# Recognition of YukD by a minibinder

The target was YukD from *Streptococcus intermedius*: MRYEKINLTVKYKENYLDIRISNSLTWFCLEKLLYENVVANLSFPLDGQMHLQVKGKNIHIEKSDLLAYYPIGNGDVLEIIS

The starting design was a minibinder of 72 residues: DPGNSAEIRYPWKGKTITLVAVLEDGRITVYLKSDEASEAEIEEFAEYMIKNGKYARVARFAANIVEALRRQ

This is the structural model for those sequences.
Amino acid sequence: MRYEKINLTVKYKENYLDIRISNSLTWFCLEKLLYENVVANLSFPLDGQMHLQVKGKNIHIEKSDLLAYYPIGNGDVLEIIS
Amino acid sequence: DPGNSAEIRYPWKGKTITLVAVLEDGRITVYLKSDEASEAEIEEFAEYMIKNGKYARVARFAANIVEALRRQ
């Protein structure tokens, strides 16, 4: 398996952030980083647990898996849903 | 190595300015670049981010992505 950087847009409510990151990151680490650096800066306590969803794709995410294991790539949007 | 760097892209006055965190020789450095903006425009963006208290948080975010990749 070959790792690469992918261009993703992260959406939280009405906020968008464009990032370029290695797909060798786990979903667990990505969720933690997004919570600490995006969600916590924009929201008081969450209305529930934070979840990531790939917009327009019916993908079940296992948090211990690498992003590279999933059919995501440049131009995909990760929605933060609480 | 794609795991040695991470980028965050910002729209600024109709152009794109990119914050980069990169691991080289065990050290993480953070810098701004753009294919579209002049160095003066990049400096203006940097001053805006510092004045509004955003630069340190965004730089830390990018550095933390690189650190997470190194540690996992």

The site combined an exposed strand of the target with a neighbouring helix and loops. The binder's first strand paired, backbone to backbone, with target Asp18 and Arg20. Its second helix lay over a largely hydrophobic surface that included target Leu17, Ile21, Leu25, Leu33 and Val38, and both ends of its chain reached target loops.

All structures and outcomes here were computed predictions, not laboratory measurements. Each candidate was made from the best design so far, called the baseline, and compared with it.

## The ends of the interface

The first candidate had glutamine in place of Ser5, a residue of the binder's first strand that hydrogen-bonded to target Lys5. Predicted binding after the mutation was far weaker, and serine stayed. No reliable bound arrangement emerged. Glutamine can also form hydrogen bonds, but its longer side chain may have put the polar group out of position.

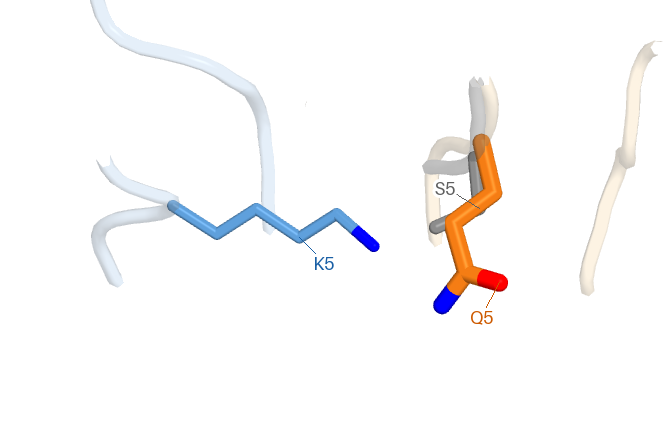
Glutamine in place of binder Ser5 near target Lys5, with the old side chain gray, the new one orange and the target residue blue. In every panel, a dashed line is a polar contact in that particular model; the text goes by what most predictions agree on, which may be fewer bonds.

The next candidate combined glutamine in place of Pro2 with tyrosine in place of Gln72. The proline had rested against target Tyr3 and Glu4, while Gln72 had touched target Leu25 and hydrogen-bonded to Ser24 and Thr26. Given both mutations, the expected binding was greatly diminished, and neither was kept. The binder could not be placed with confidence, and either change might have been responsible.

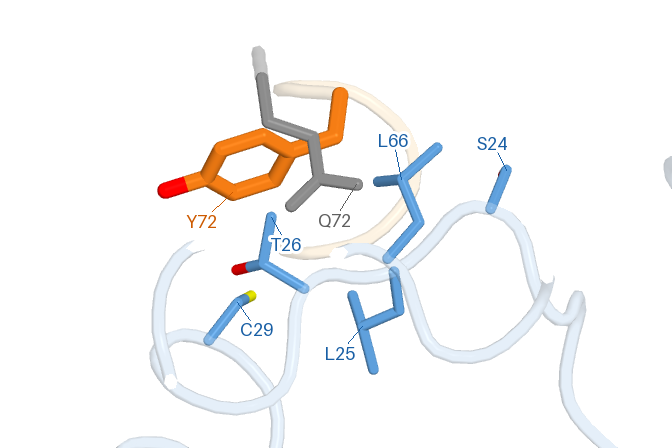
Tyrosine in place of binder Gln72, with target Ser24, Leu25, Thr26, Cys29 and Leu66.

## The hydrophobic face

Valine in place of Leu69 shortened a side chain of the second helix that lay against target Ser22 and Leu25. The modelled interaction gained strength, and this candidate became the baseline. Val69 still met Leu25 but no longer packed against Ser22. A compact hydrophobic group may have let the helix settle more comfortably, although the contacts alone did not explain the gain.

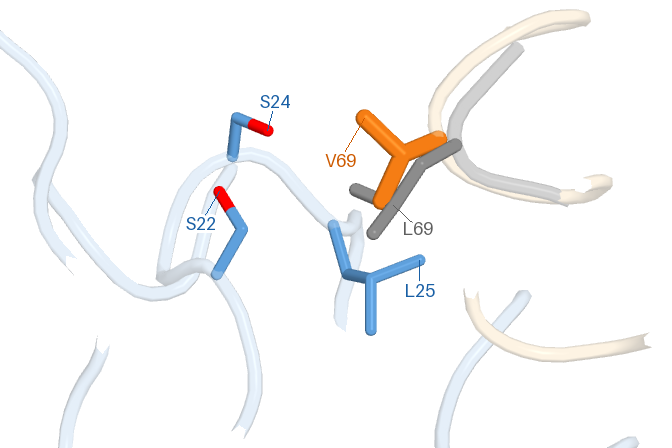
Valine in place of binder Leu69, with target Ser22, Ser24 and Leu25.

Arginine in place of Ile8 changed a first-strand residue that packed against target Leu17 and Ile19. With it, the binder was predicted to hold the target far less avidly, and isoleucine remained. No dependable complex was obtained. A long, charged side chain probably suited these nonpolar neighbours poorly.

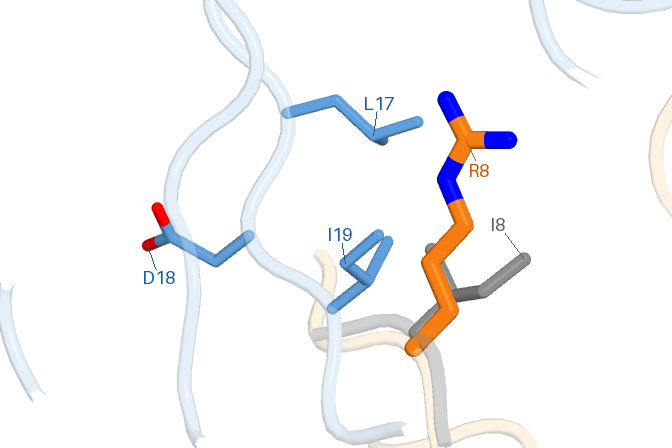
Arginine in place of binder Ile8, overlaid on the earlier pose with target Leu17, Asp18 and Ile19.

Valine was then tried in place of Phe61, whose ring reached from the second helix to target Leu17, Leu33, Asn37 and Val38. Computed binding was far weaker, so the baseline stood. The candidate found no convincing position on the target. Although also hydrophobic, valine was presumably too small to cover the surface that the ring had spanned.

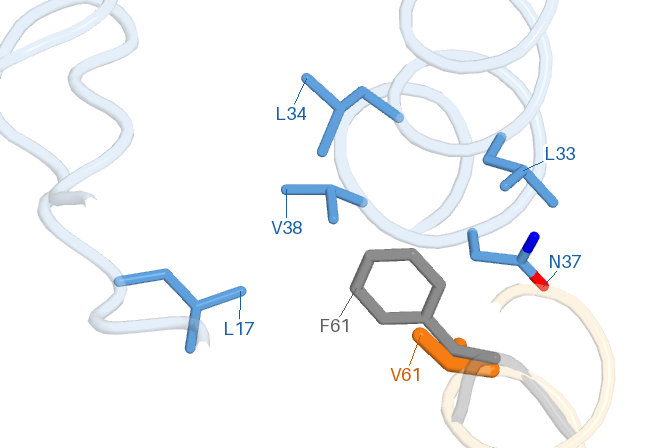
Valine in place of binder Phe61, with target Leu17, Leu33, Leu34, Asn37 and Val38.

Tryptophan in place of Ala68 enlarged a residue of the same helix that only grazed target Leu25 and Leu33. Expected binding was sharply diminished, and the mutation was dropped. New contacts could not be assigned reliably. The indole ring may have needed more room than the gap between helix and target allowed.

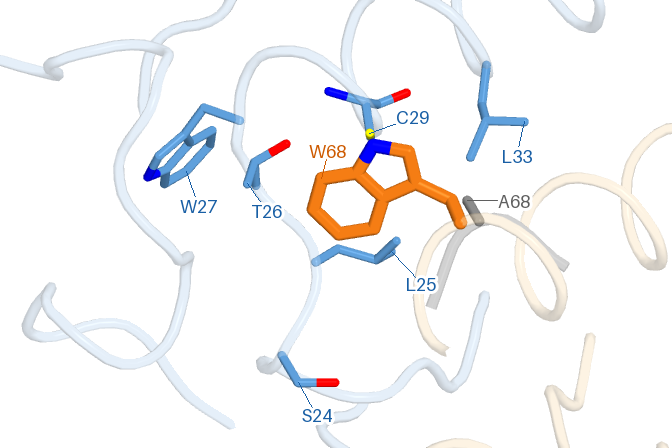
Tryptophan in place of binder Ala68, overlaid on the earlier pose with target residues including Leu25, Cys29 and Leu33.

## The paired strand and the helix tip

One candidate carried histidine in place of Pro2 and glutamine in place of Arg9. The proline had contacted target Tyr3 and Glu4. The arginine, on the first strand, had hydrogen-bonded to target Asn7 and paired with the backbone of Asp18, while lying near the like charge of target Arg20. The predicted interaction lost much of its strength against the baseline, and both mutations were discarded.

His2 touched the same residues as proline, and binder Val69 regained target Ser22. Gln9 preserved the backbone pairing and removed the like charge, but lost the bond to Asn7. That loss, or the loss of proline's rigidity, may have outweighed any electrostatic relief, though the two mutations were not tested separately.

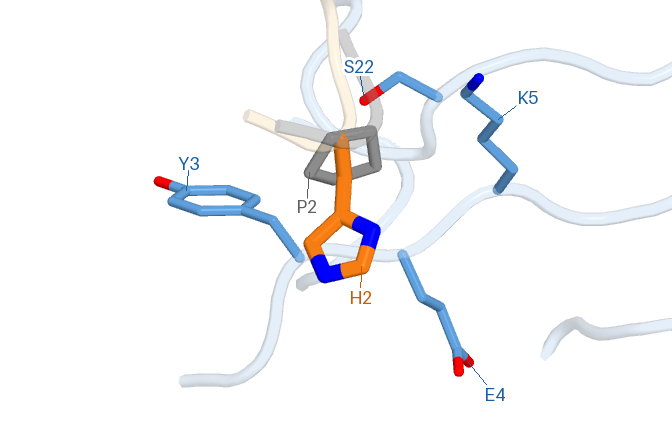
Histidine in place of binder Pro2, with target Tyr3, Glu4, Lys5 and Ser22.

Leucine in place of Ala68 revisited the helix position that brushed target Leu25 and Leu33. The binder was expected to bind far less avidly, and alanine was retained. No trustworthy placement resulted. Since leucine and tryptophan fared alike, the light contact made by alanine probably reflected a narrow gap with little space to fill.

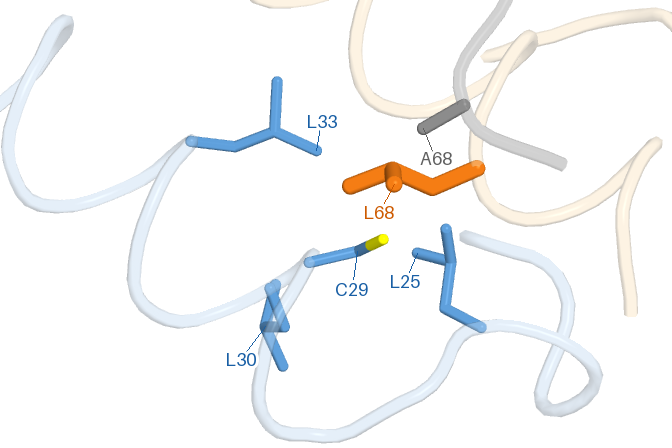
Leucine in place of binder Ala68, overlaid on the earlier pose with target Leu25, Cys29, Leu30 and Leu33.

Threonine in place of Gln72 altered the binder's terminal residue alone. Glutamine had hydrogen-bonded to target Ser24 and Thr26, including their backbones, and lain against Leu25 and Cys29. Predicted binding was far weaker, leaving the baseline unchanged. The bound geometry was uncertain, but the shorter, branched threonine may have been unable to reach the backbone of the target loop.

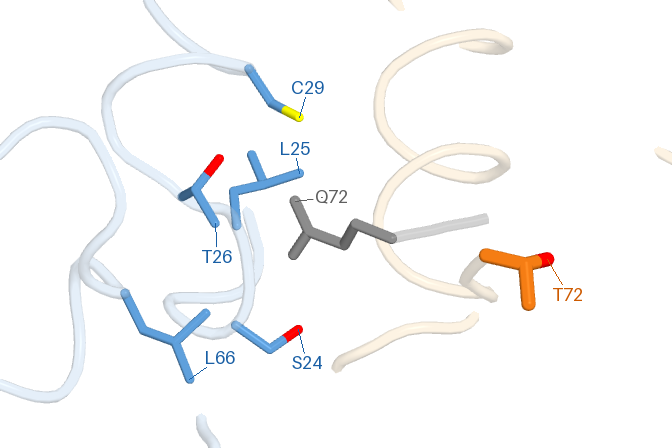
Threonine in place of binder Gln72, with target Ser24, Leu25, Thr26, Cys29 and Leu66.

Glycine in place of Ser5 removed the side chain from the residue that bonded to target Lys5. Given this mutation, the model expected greatly reduced binding, and serine again stayed. It produced no credible complex. Glycine lacks a hydroxyl and tends to loosen strands, so this result and the one for glutamine suggested a preference for a small polar side chain.

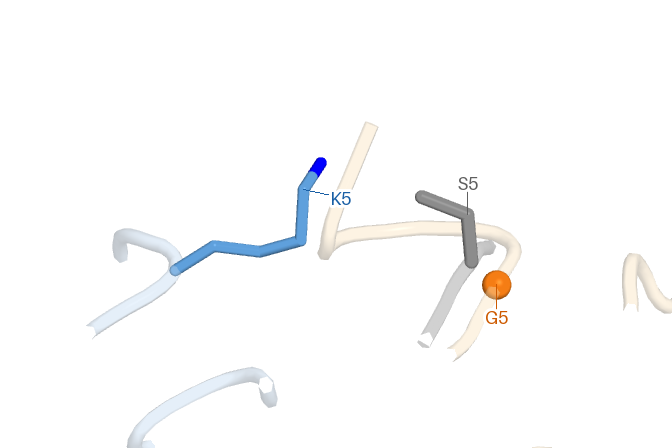
Glycine in place of binder Ser5, overlaid on the earlier pose with target Lys5.

## The second helix and its flanking loops

Glutamine in place of Gly53, in a loop, came together with leucine in place of Val58, in the second helix. Neither original residue had a steady contact with the target. The modelled interaction grew stronger, and both mutations entered the baseline.

The new residues made no persistent contact either, but the interface shifted. Binder Asn64 gained a hydrogen bond to target Asn37, and binder Ala68 settled against target Leu33. Meanwhile, binder Tyr10 and Phe61 drew away from target Leu17 and Leu33, respectively. Leucine suits helices better than valine, and replacing glycine restricts a loop, so either mutation could have steadied the binder.

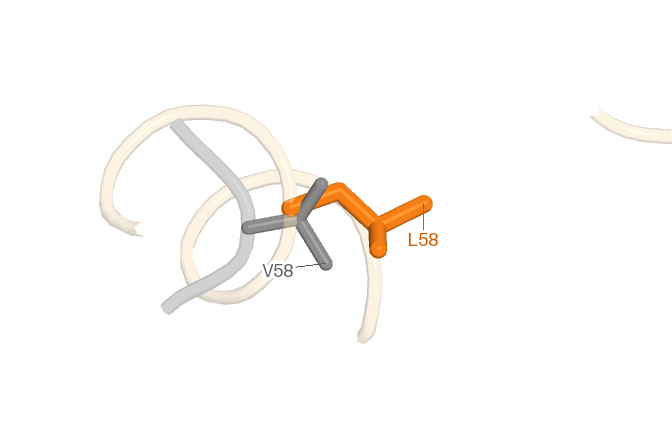
Leucine in place of binder Val58, with no target residue near enough to be drawn.

Arginine was tried in place of Gln72, which still bonded to the backbone of target Ser24 and Thr26 and touched Leu25 and Cys29. The binder was predicted to bind less avidly, and glutamine was kept. Arg72 exchanged those contacts for packing against target Leu66. Binder Phe61 recovered target Leu33, but the recently gained contacts of binder Asn64 and Ala68 disappeared. As with threonine, the likely cost was losing an amide of suitable reach.

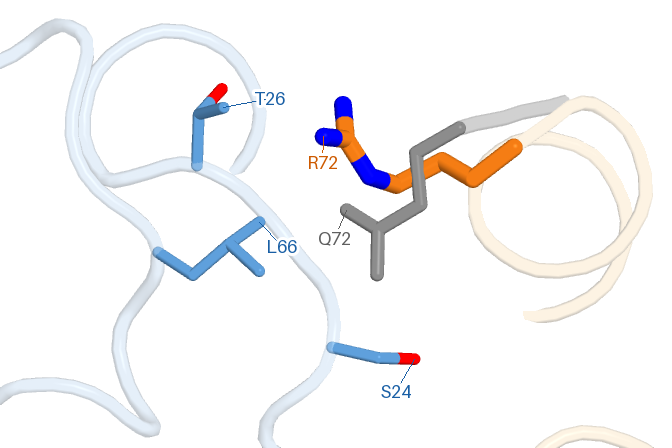
Arginine in place of binder Gln72, with the old binder overlaid on the new pose beside target Ser24, Thr26 and Leu66.

Glutamine in place of Arg60 removed a charge from a helix position that only skimmed target Asn37. Computed binding was about the same, and the mutation was not carried forward. Gln60 had no lasting contact with the target, suggesting that this position contributed little to recognition.

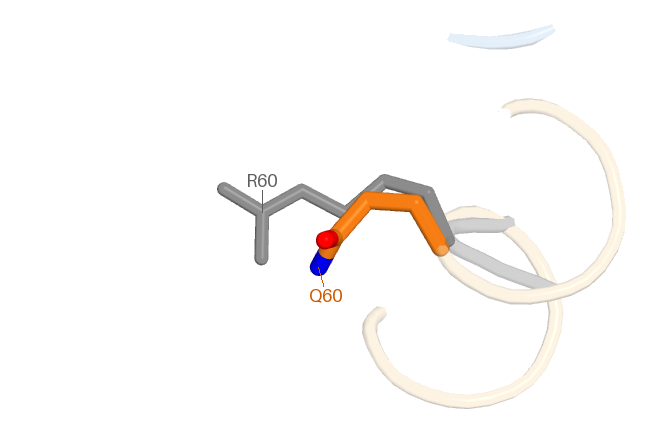
Glutamine in place of binder Arg60, with no target residue close enough to show.

## The sheet and the helix body

Glutamate in place of Arg27 reversed a charge on the binder's third strand, where arginine had made no regular contact with the target. Expected binding improved, and the candidate became the baseline. Glu27 also stayed clear of the target, so the contacts did not explain the gain. An effect on the binder's fold or overall charge was possible.

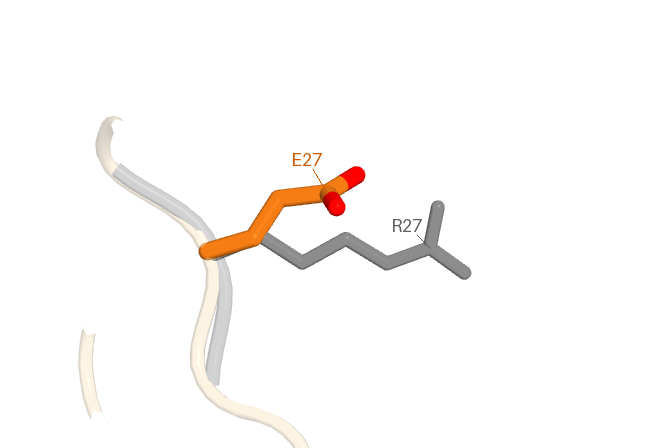
Glutamate in place of binder Arg27, with no target residue within drawing distance.

Threonine in place of Ile8 put a smaller, polar side chain where isoleucine lay against target Leu17. The predicted interaction lost a great deal of strength, and the baseline stood. The binder's position could not be established. Threonine is branched like isoleucine and suits strands, so this result, like that for arginine, pointed to a need for hydrophobic character.

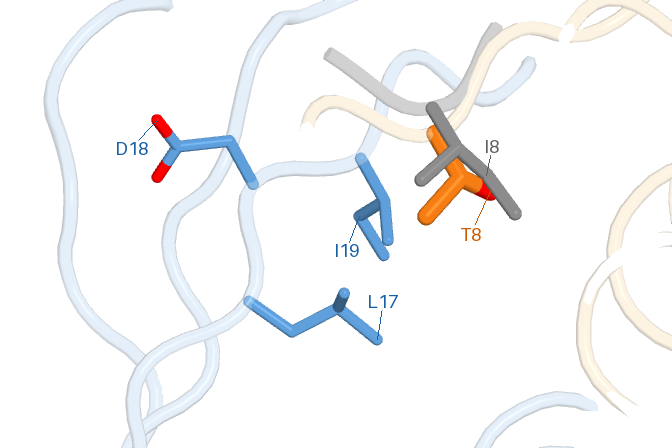
Threonine in place of binder Ile8, with target Leu17, Asp18 and Ile19.

Arginine in place of Ala56 was combined with leucine in place of Ala62. Both alanines lay in the second helix without steady target contacts. With the pair, the binder was predicted to bind more avidly, and both mutations were kept.

Neither new side chain engaged the target consistently. However, binder Arg57 now met target Asn41, and binder Phe61 moved from target Leu17 to Leu33 and Leu34. Binder Asn64 lost its bond to target Asn37, and binder Ala68 its packing against Leu33. One or both mutations may have reseated the binder's helix against that of the target.

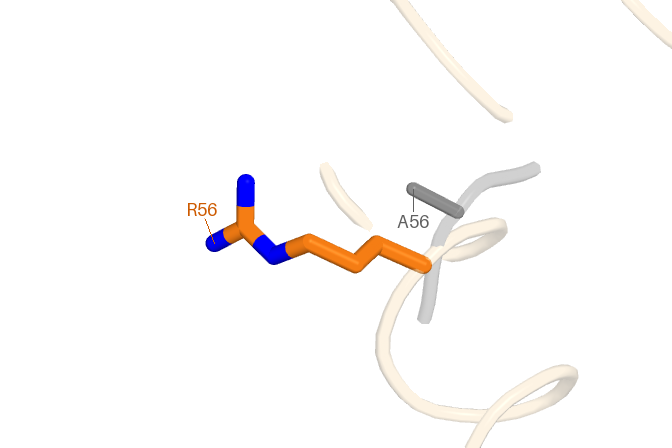
Arginine in place of binder Ala56, with no target residue near enough to appear.

## The interface as a whole

This candidate was the best overall, with far stronger predicted binding than the starting design and a confidently modelled interface. It carried Glu27, Gln53, Arg56, Leu58, Leu62 and Val69.

Its sequence was: DPGNSAEIRYPWKGKTITLVAVLEDGEITVYLKSDEASEAEIEEFAEYMIKNQKYRRLARFLANIVEAVRRQ

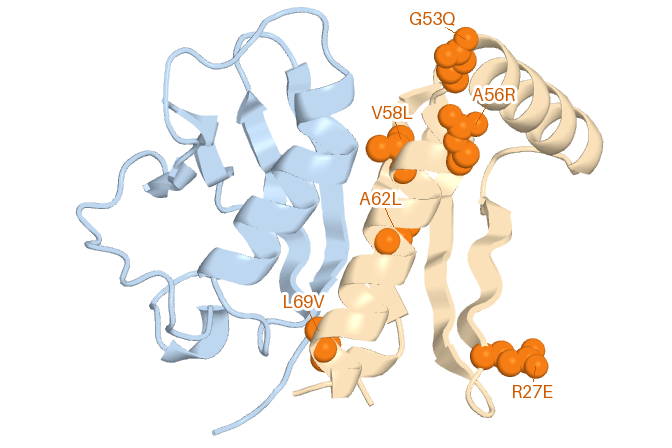
The final complex, with the target pale blue, the binder pale orange and the side chains that differ from the start shown as orange spheres.

The predictions favored a strand paired with the backbone of target Arg20 and Asp18 through binder Glu7 and Arg9. Along that strand, they preferred a small hydrogen-bonding residue at position 5 for target Lys5 and a hydrophobic one at position 8 for target Leu17. At position 72 they preferred glutamine, which in the final model bonded to the backbone of target Ser24.

On the binder's helix, they favored a broad aromatic side chain at 61 against target Leu33, Leu34, Asn37 and Val38, a small alanine at 68, and a compact valine at 69 against target Ser22 and Leu25. Binder Arg57, Leu58, Asn64 and Ile65 completed this face in the final model, meeting target Asn41, Leu17, Leu33 and Ile21, respectively.

The predictions disfavored polarity at binder position 8, a small side chain at 61, added bulk at 68, every replacement tried at 5 and 72, and the joint replacement of Pro2 and Arg9. Apart from trimming position 69, the predicted gains came from preserving the contact residues and changing positions behind or beside them.